The target is a RanBP2-type domain-containing protein from Halobacteriales, possibly just one domain of it.

Target sequence: MARVEIDAHDSDDRWRWVCPNGHCSWEPTNHHFWCRQCASSHADVDPEFSELVDATTRESYARDEVKIKDYRRKTA

Starting nanobody (VHH), numbered sequentially along the chain: QVQLVESGGGLVQAGGSLRLSCAASGSISNIKAEGWYRQAPGKQRELVATIFSSGRTEYADSVKGRFTISRDNAKNTVYLQMNSLKPEDTAVYYCRHHTLYGDLVDFYWGQGTQVTVSS

Here is the predicted structure of the unmutated complex.
Amino acid sequence: MARVEIDAHDSDDRWRWVCPNGHCSWEPTNHHFWCRQCASSHADVDPEFSELVDATTRESYARDEVKIKDYRRKTA
Amino acid sequence: QVQLVESGGGLVQAGGSLRLSCAASGSISNIKAEGWYRQAPGKQRELVATIFSSGRTEYADSVKGRFTISRDNAKNTVYLQMNSLKPEDTAVYYCRHHTLYGDLVDFYWGQGTQVTVSS
Repeated sequence: MARVEIDAHDSDDRWRWVCPNGHCSWEPTNHHFWCRQCASSHADVDPEFSELVDATTRESYARDEVKIKDYRRKTA
Repeated sequence: QVQLVESGGGLVQAGGSLRLSCAASGSISNIKAEGWYRQAPGKQRELVATIFSSGRTEYADSVKGRFTISRDNAKNTVYLQMNSLKPEDTAVYYCRHHTLYGDLVDFYWGQGTQVTVSS
């Protein structure tokens, strides 16, 4: 079982991890993920998604398999 | 538009070596990574190696120590050096570019090149 650690400051991690529709503009919620780009698109696209996708391998990871490093850098 | 053309495939004896090339034509300023994938008959296409624009590389466990991905930016070409080849490496090898447009991570595939490793 793989676990992933995502570093918000890493130049590869900023694009590599995507929602199911290919967007890197997601954020974690308590139990899932939420995609900003999907939220702003057509009405029948659900912005909440359960598994984050590695764009290079196409493997998926549930919220509890993902750790996001340096989360405190944004306070606004 | 980017067009990707693979070359360097062929027939080789087990234990041998091949070097695959992936030449990109056209101009794309937002390439974030380039990779090699392979697909054997009856199997799903799998990642072999990735080289990121940062220079970092990653490999599938099945090829670590035997395959090396590299990039020549002057020639806009990505290479896969394949050493110690085994019959199970037999597959069509595809190169793929990952690009970023706004928030969308997209990709382009090459046409593929056949690699056949005989015993």

Nothing here is measured in a lab: the structures and the effects on binding are all computer predictions.

## Candidate 1: H98L and V105A

Benchmarked against the template (the best design so far, here the starting nanobody), the H98L/V105A variant ranks far lower for predicted binding. Both substitutions are in CDR3. In the template, H98 rests against target W15, while V105 touches target W15, V18 and C24 and makes a backbone hydrogen bond with G22. The candidate has no reliable pose. Alanine may leave that hydrophobic patch underfilled, but the two effects can't be separated here.

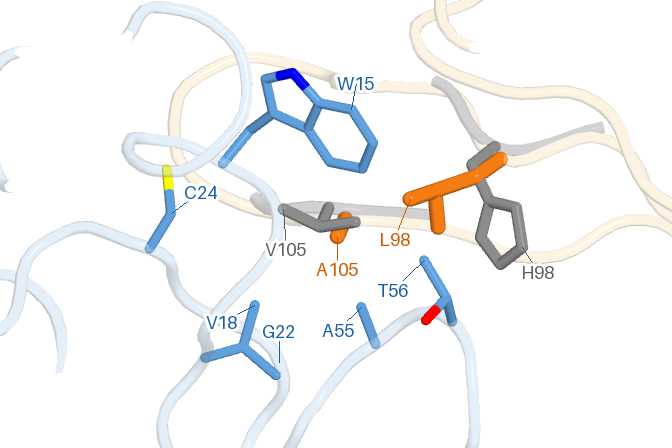
H98L and V105A near target W15, V18, G22 and C24, with old side chains in gray, new ones in orange and target residues in blue. Throughout, dashed lines are the polar contacts of just the one model drawn; the text follows the consensus of the predictions, so the two can differ.

## Candidate 2: E58Y and L104N

E58Y with L104N likely makes a much poorer binder than the template. E58 in CDR2 forms a salt bridge with target R16, and L104 in CDR3 lies against target G22 and H23. The substitutions remove a charge and turn a greasy contact polar. Either could matter, and no dependable pose emerges to show which.

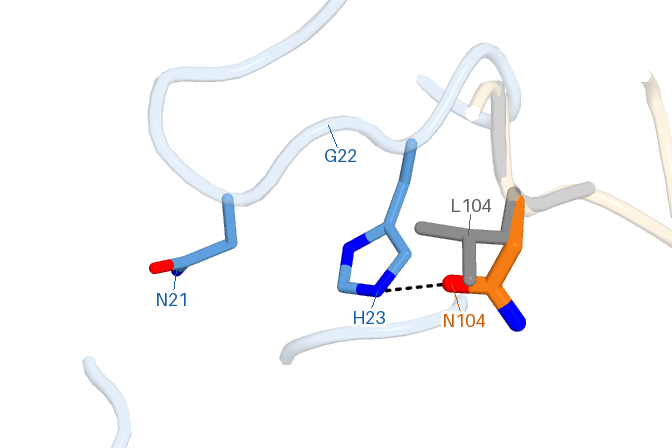
L104N beside target N21, G22 and H23.

## Candidate 3: D103I

With D103I, the binder is predicted to underperform the template. D103 in CDR3 hydrogen-bonds to target S25 and pairs backbone to backbone with target C24. Isoleucine keeps the backbone bond and touches target H23, C24, S25 and Q37, but gives up the bond to S25. Nearby, binder L100 gains contact with target W15 and L104 loses target H23. Extra hydrophobic bulk seems a poor fit for this fairly polar spot.

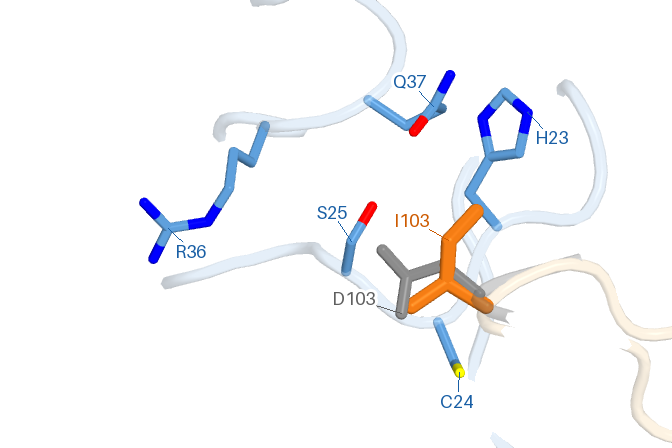
D103I among target H23, C24, S25 and Q37.

## Candidate 4: D103T and V105I

Judged against the template, D103T with V105I confers weaker predicted binding. T103 keeps the backbone bond to target C24 and trades the hydrogen bond to S25 for one to Q37. I105 retains target W15, V18 and G22 but loses C24, and binder F52 loses target T56. The extra carbon at 105 may disturb a snug fit, though neither substitution is tested alone.

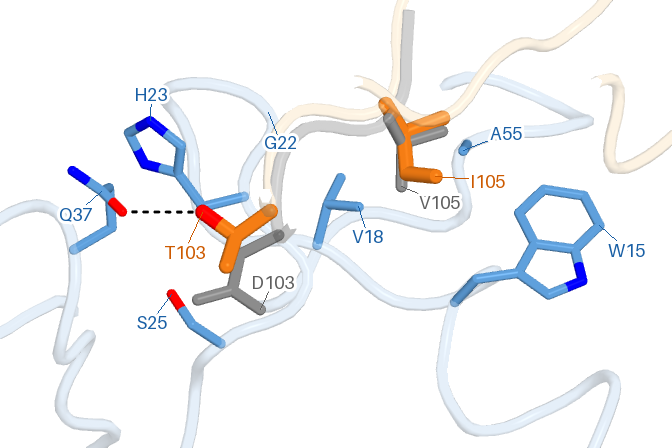
D103T and V105I with target W15, V18, G22, S25 and Q37.

## Candidate 5: E34S and D103S

Predicted binding with E34S and D103S improves. S103 keeps the backbone bond to target C24 and hydrogen-bonds to Q37 instead of S25. Position 34, in CDR1, has no steady target contact before or after. Binder L47 and H98 now reach target T56, while F52 loses it.

Threonine at 103 also reaches target Q37, so that bond alone is an unlikely explanation. Serine's small size could help, as could an indirect effect of removing E34. Both substitutions go into the template.

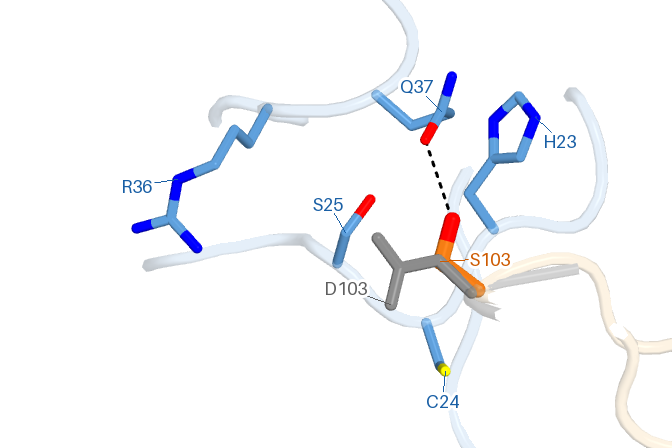
D103S near target C24, S25 and Q37.

## Candidate 6: H98L

Modeled on its own, H98L appears to enhance binding, and it joins the template. Histidine touches target W15 and T56; leucine keeps both and adds A55. A nonpolar side chain plausibly suits this surface of an indole ring and methyl groups. Binder F52 also regains target T56, R56 gains a salt bridge with target D10, and R96 hydrogen-bonds to the backbone of target A55, although V105 slips off target C24.

This points toward V105A as the trouble in candidate 1, with the caveat that the background has changed.

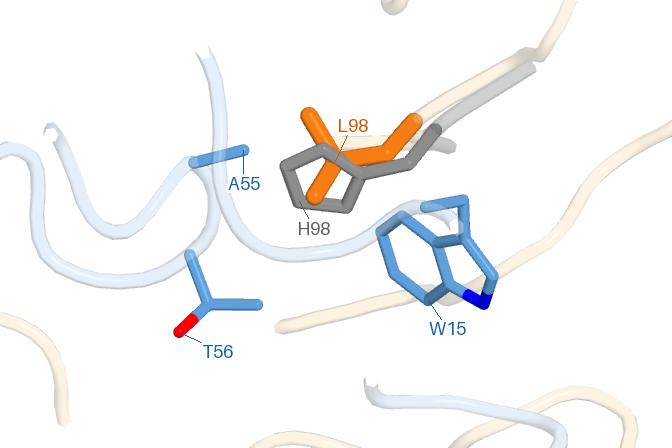
H98L next to target W15, A55 and T56.

## Candidate 7: L98F and L100P

Against the updated template, the L98F/L100P variant ranks far lower for predicted binding. Both CDR3 leucines lie on target W15, with L98 also touching A55 and T56. No trustworthy pose comes out for the candidate. Phenylalanine might crowd that space, or proline might distort the loop.

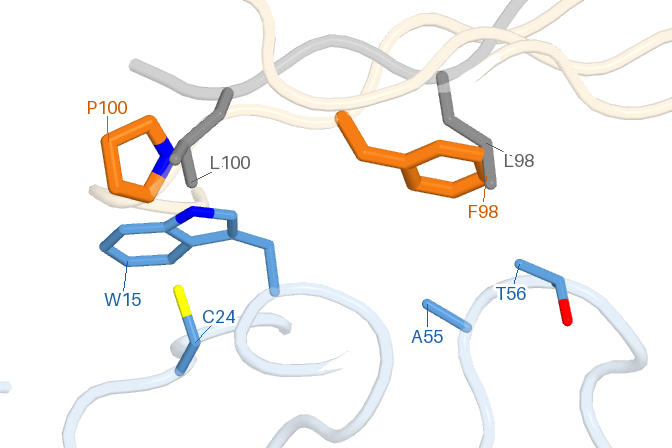
L98F and L100P with target W15, C24, A55 and T56.

## Candidate 8: R56H

R56H likely gives a much poorer binder than the template. R56 in CDR2 forms salt bridges with target D10 and D12, and without it the complex has no convincing pose. Histidine is shorter and mostly neutral, so the likely reason is that it lacks the reach and charge this acidic pair calls for.

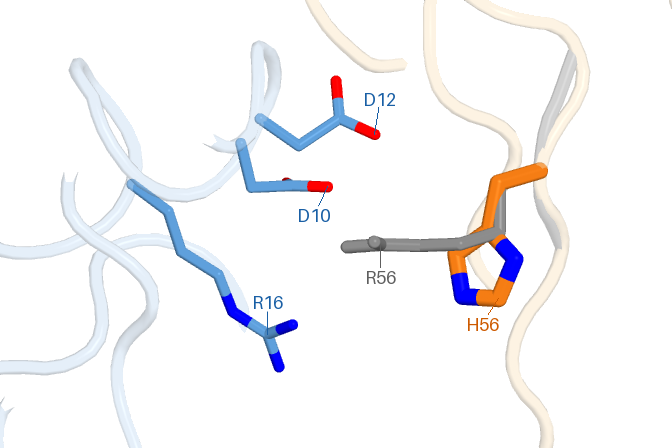
R56H laid onto the template's pose, near target D10, D12 and R16.

## Candidate 9: L104T and V105F

With L104T and V105F, the binder is expected to fall far short of the template. L104 normally covers target G22 and H23, while V105 sits on target W15 and V18 and bonds to the G22 backbone. The candidate's pose is too uncertain to read. Threonine offers less nonpolar surface, and phenylalanine may be too big for valine's place.

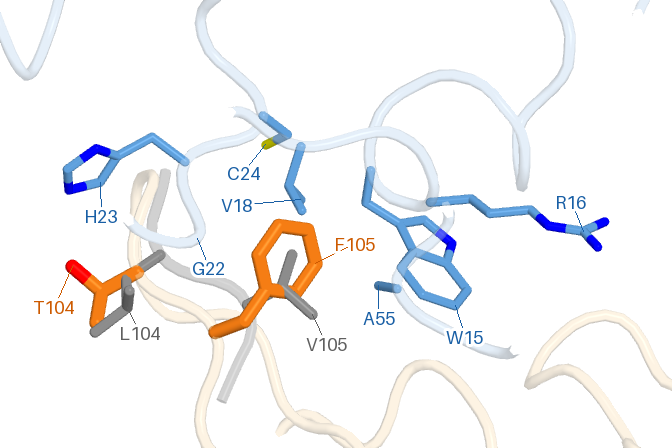
L104T and V105F laid onto the template's pose, by target W15, V18, G22 and H23.

## Candidate 10: E58T and F107H

Relative to the template, E58T with F107H confers improved predicted binding, and both are carried forward. T58 gives up the salt bridge to target R16 and makes no steady contact in its place. Position 107 in CDR3 has none with either side chain. Elsewhere, framework L47 gains target T57 and binder R96 settles against target R58, though framework R45 also comes close to that like charge.

These contacts don't clearly explain the gain or which substitution supplies it. They do suggest the salt bridge is dispensable, so its loss alone may not account for candidate 2.

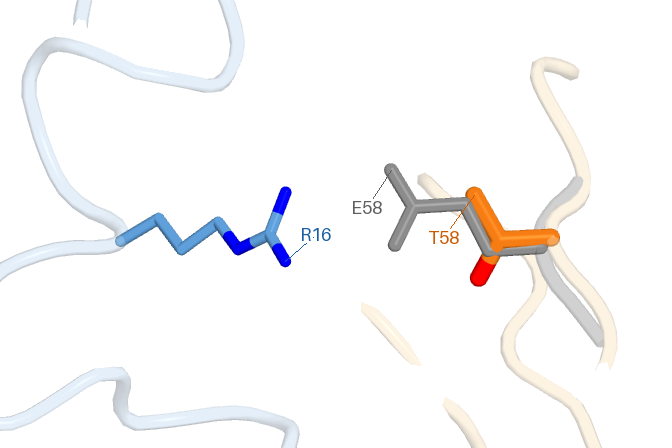
E58T beside target R16.

## Candidate 11: L100Y and S103N

Predicted binding with L100Y and S103N worsens sharply. Y100 keeps target W15 and adds C24, while N103 keeps the backbone bond to C24 and adds contact with S25. The losses are farther away: binder L47 leaves target T56, F52 leaves target R16, and S54 drops its hydrogen bond to target D12. Larger CDR3 side chains may be nudging the rest of the binder out of position.

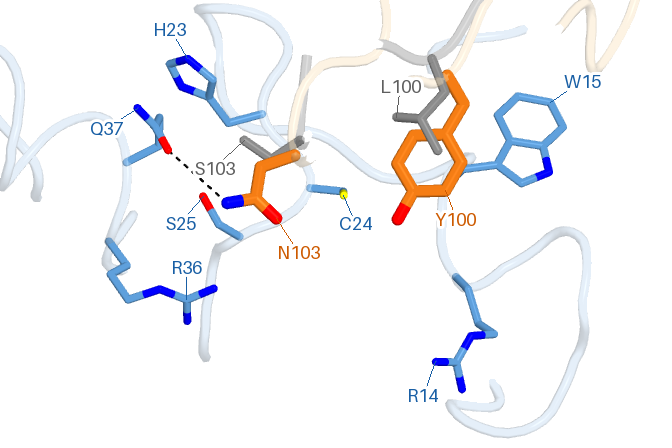
L100Y and S103N with target W15, C24 and S25.

## Candidate 12: L100Q

In the model, L100Q appears to leave binding about the same, so the template keeps L100. Leucine rests on target W15, whereas glutamine only grazes W15 and C24. Binder S103 regains a hydrogen bond to target Q37, which the current template lacks. The leucine contact seems to be either modest in value or readily offset.

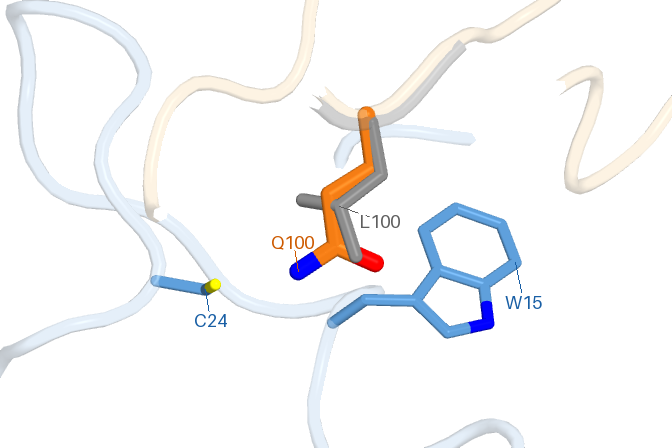
L100Q near target W15 and C24.

## Candidate 13: K32F and L104R

Compared with the template, the K32F/L104R variant ranks far lower for predicted binding. In CDR1, F32 touches target W15 just as K32 does, but binder A33 and F52 both lose that tryptophan. R104 merely brushes target N21, G22 and H23, where leucine sits firmly on the last two. Binder L47 also loses target T57, while S103 gains the bond to target Q37. Disturbed packing around W15 and a weaker contact at 104 could each contribute.

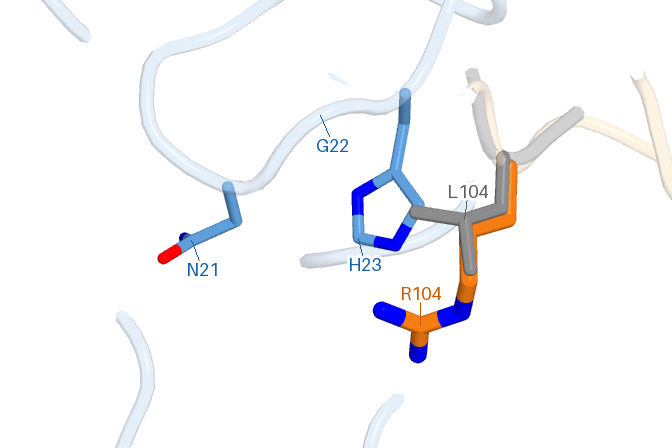
L104R alongside target N21, G22 and H23.

## Candidate 14: L104V and V105Y

L104V with V105Y likely produces a far weaker binder than the template, and the modeled pose changes. V104 leaves target G22 and H23 and only skims R36. Y105 abandons target W15, V18, G22 and C24 for hydrogen bonds with S11 and R36 and contact with R14. Since these bonds belong to a different docking arrangement, they replace the original contacts. As with phenylalanine, an aromatic ring may not fit valine's site, though position 104 changes in both cases.

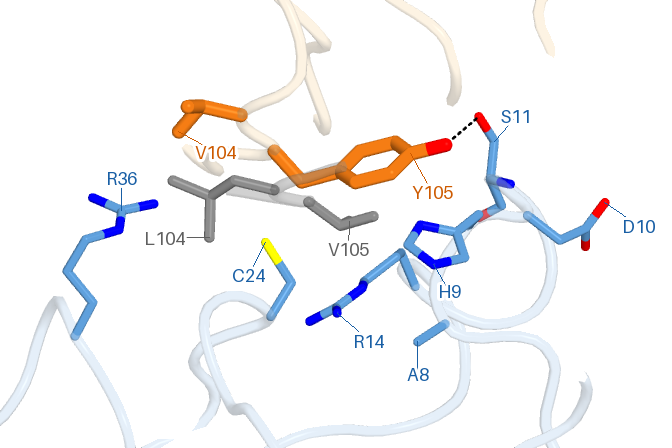
L104V and V105Y with target S11, R14 and R36, the template laid onto the candidate's pose.

## Candidate 15: R96M and L100S

With R96M and L100S, the binder is predicted to underperform the template by a wide margin. R96 in CDR3 hydrogen-bonds to the backbone of target A55 and lies against target R58 despite their shared charge. Neither M96 nor S100 holds a steady contact. Binder H107 picks up a bond to the A55 backbone, but L47 loses target T56.

Removing a like-charge pair evidently guarantees nothing. Because position 100 tolerates glutamine, R96M is the stronger suspect, although serine is smaller and isn't tested alone.

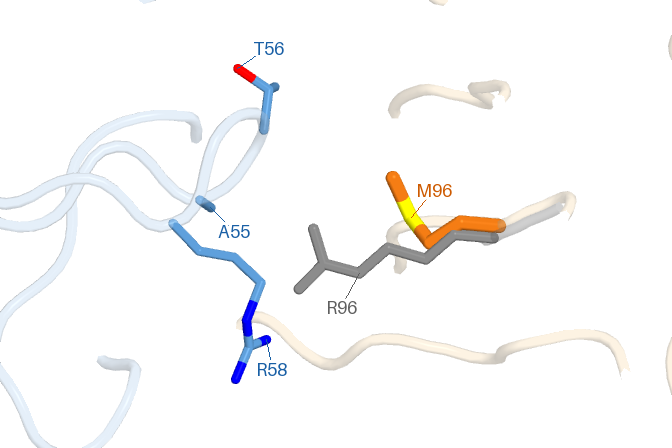
R96M near target A55, T56 and R58.

## Candidate 16: K32Y

Judged against the template, K32Y greatly diminishes predicted binding and leaves no reliable pose. K32 lies against target W15, close to the acidic D12 and D13. Tyrosine removes the positive charge and replaces a flexible chain with a rigid ring, and either change could be responsible. It also suggests that K32F contributes to the drop in candidate 13.

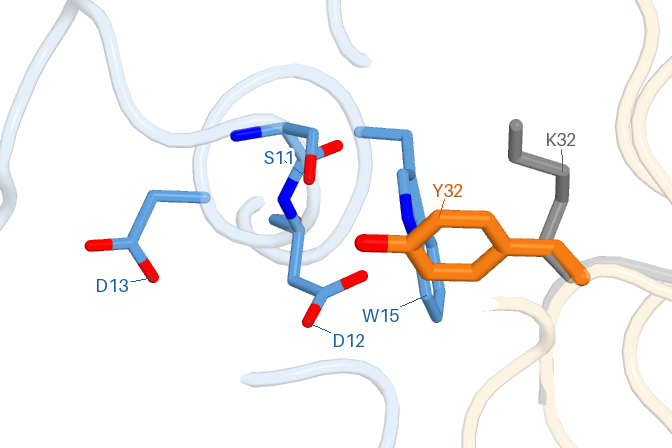
K32Y laid onto the template's pose, near target D12, D13 and W15.

## The best design and what the predictions favor

The best design is candidate 10, which carries E34S, E58T, H98L, D103S and F107H. Its predicted binding is far better than the starting nanobody's, and its interface is modeled with confidence.

Final sequence: QVQLVESGGGLVQAGGSLRLSCAASGSISNIKASGWYRQAPGKQRELVATIFSSGRTTYADSVKGRFTISRDNAKNTVYLQMNSLKPEDTAVYYCRHLTLYGSLVDHYWGQGTQVTVSS

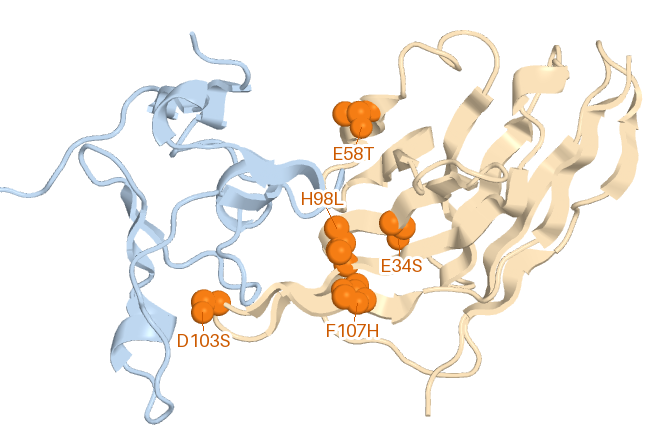
The whole final complex, with the target in pale blue, the binder in pale orange and side chains that differ from the start as orange spheres.

The interface centers on target W15, surrounded by binder K32, A33, F52, L98, L100 and V105. The predictions favor moderately sized aliphatic side chains in CDR3 here, especially leucine at 98 and valine at 105, along with lysine at 32 in CDR1. Position 100 can also take glutamine.

Along target G22 to C24, they favor keeping the backbone hydrogen bonds from binder 103 and 105, with a small polar residue at 103 and leucine at 104. Every candidate that replaces L104 or V105 fares worse, though always with a second substitution present.

Target D10 and D12 appear to want arginine at binder 56, supported by the S54 hydrogen bond to D12. The target's A55 to R58 stretch is held by binder R96 and L98 and by framework Y37, L47 and W109. The salt bridge to target R16 looks optional.

The predictions argue against new aromatic rings around target W15, added bulk at binder 103, and giving up either R56 or, less certainly, R96. A substitution that adds local contacts is also suspect if it costs the binder its hold elsewhere.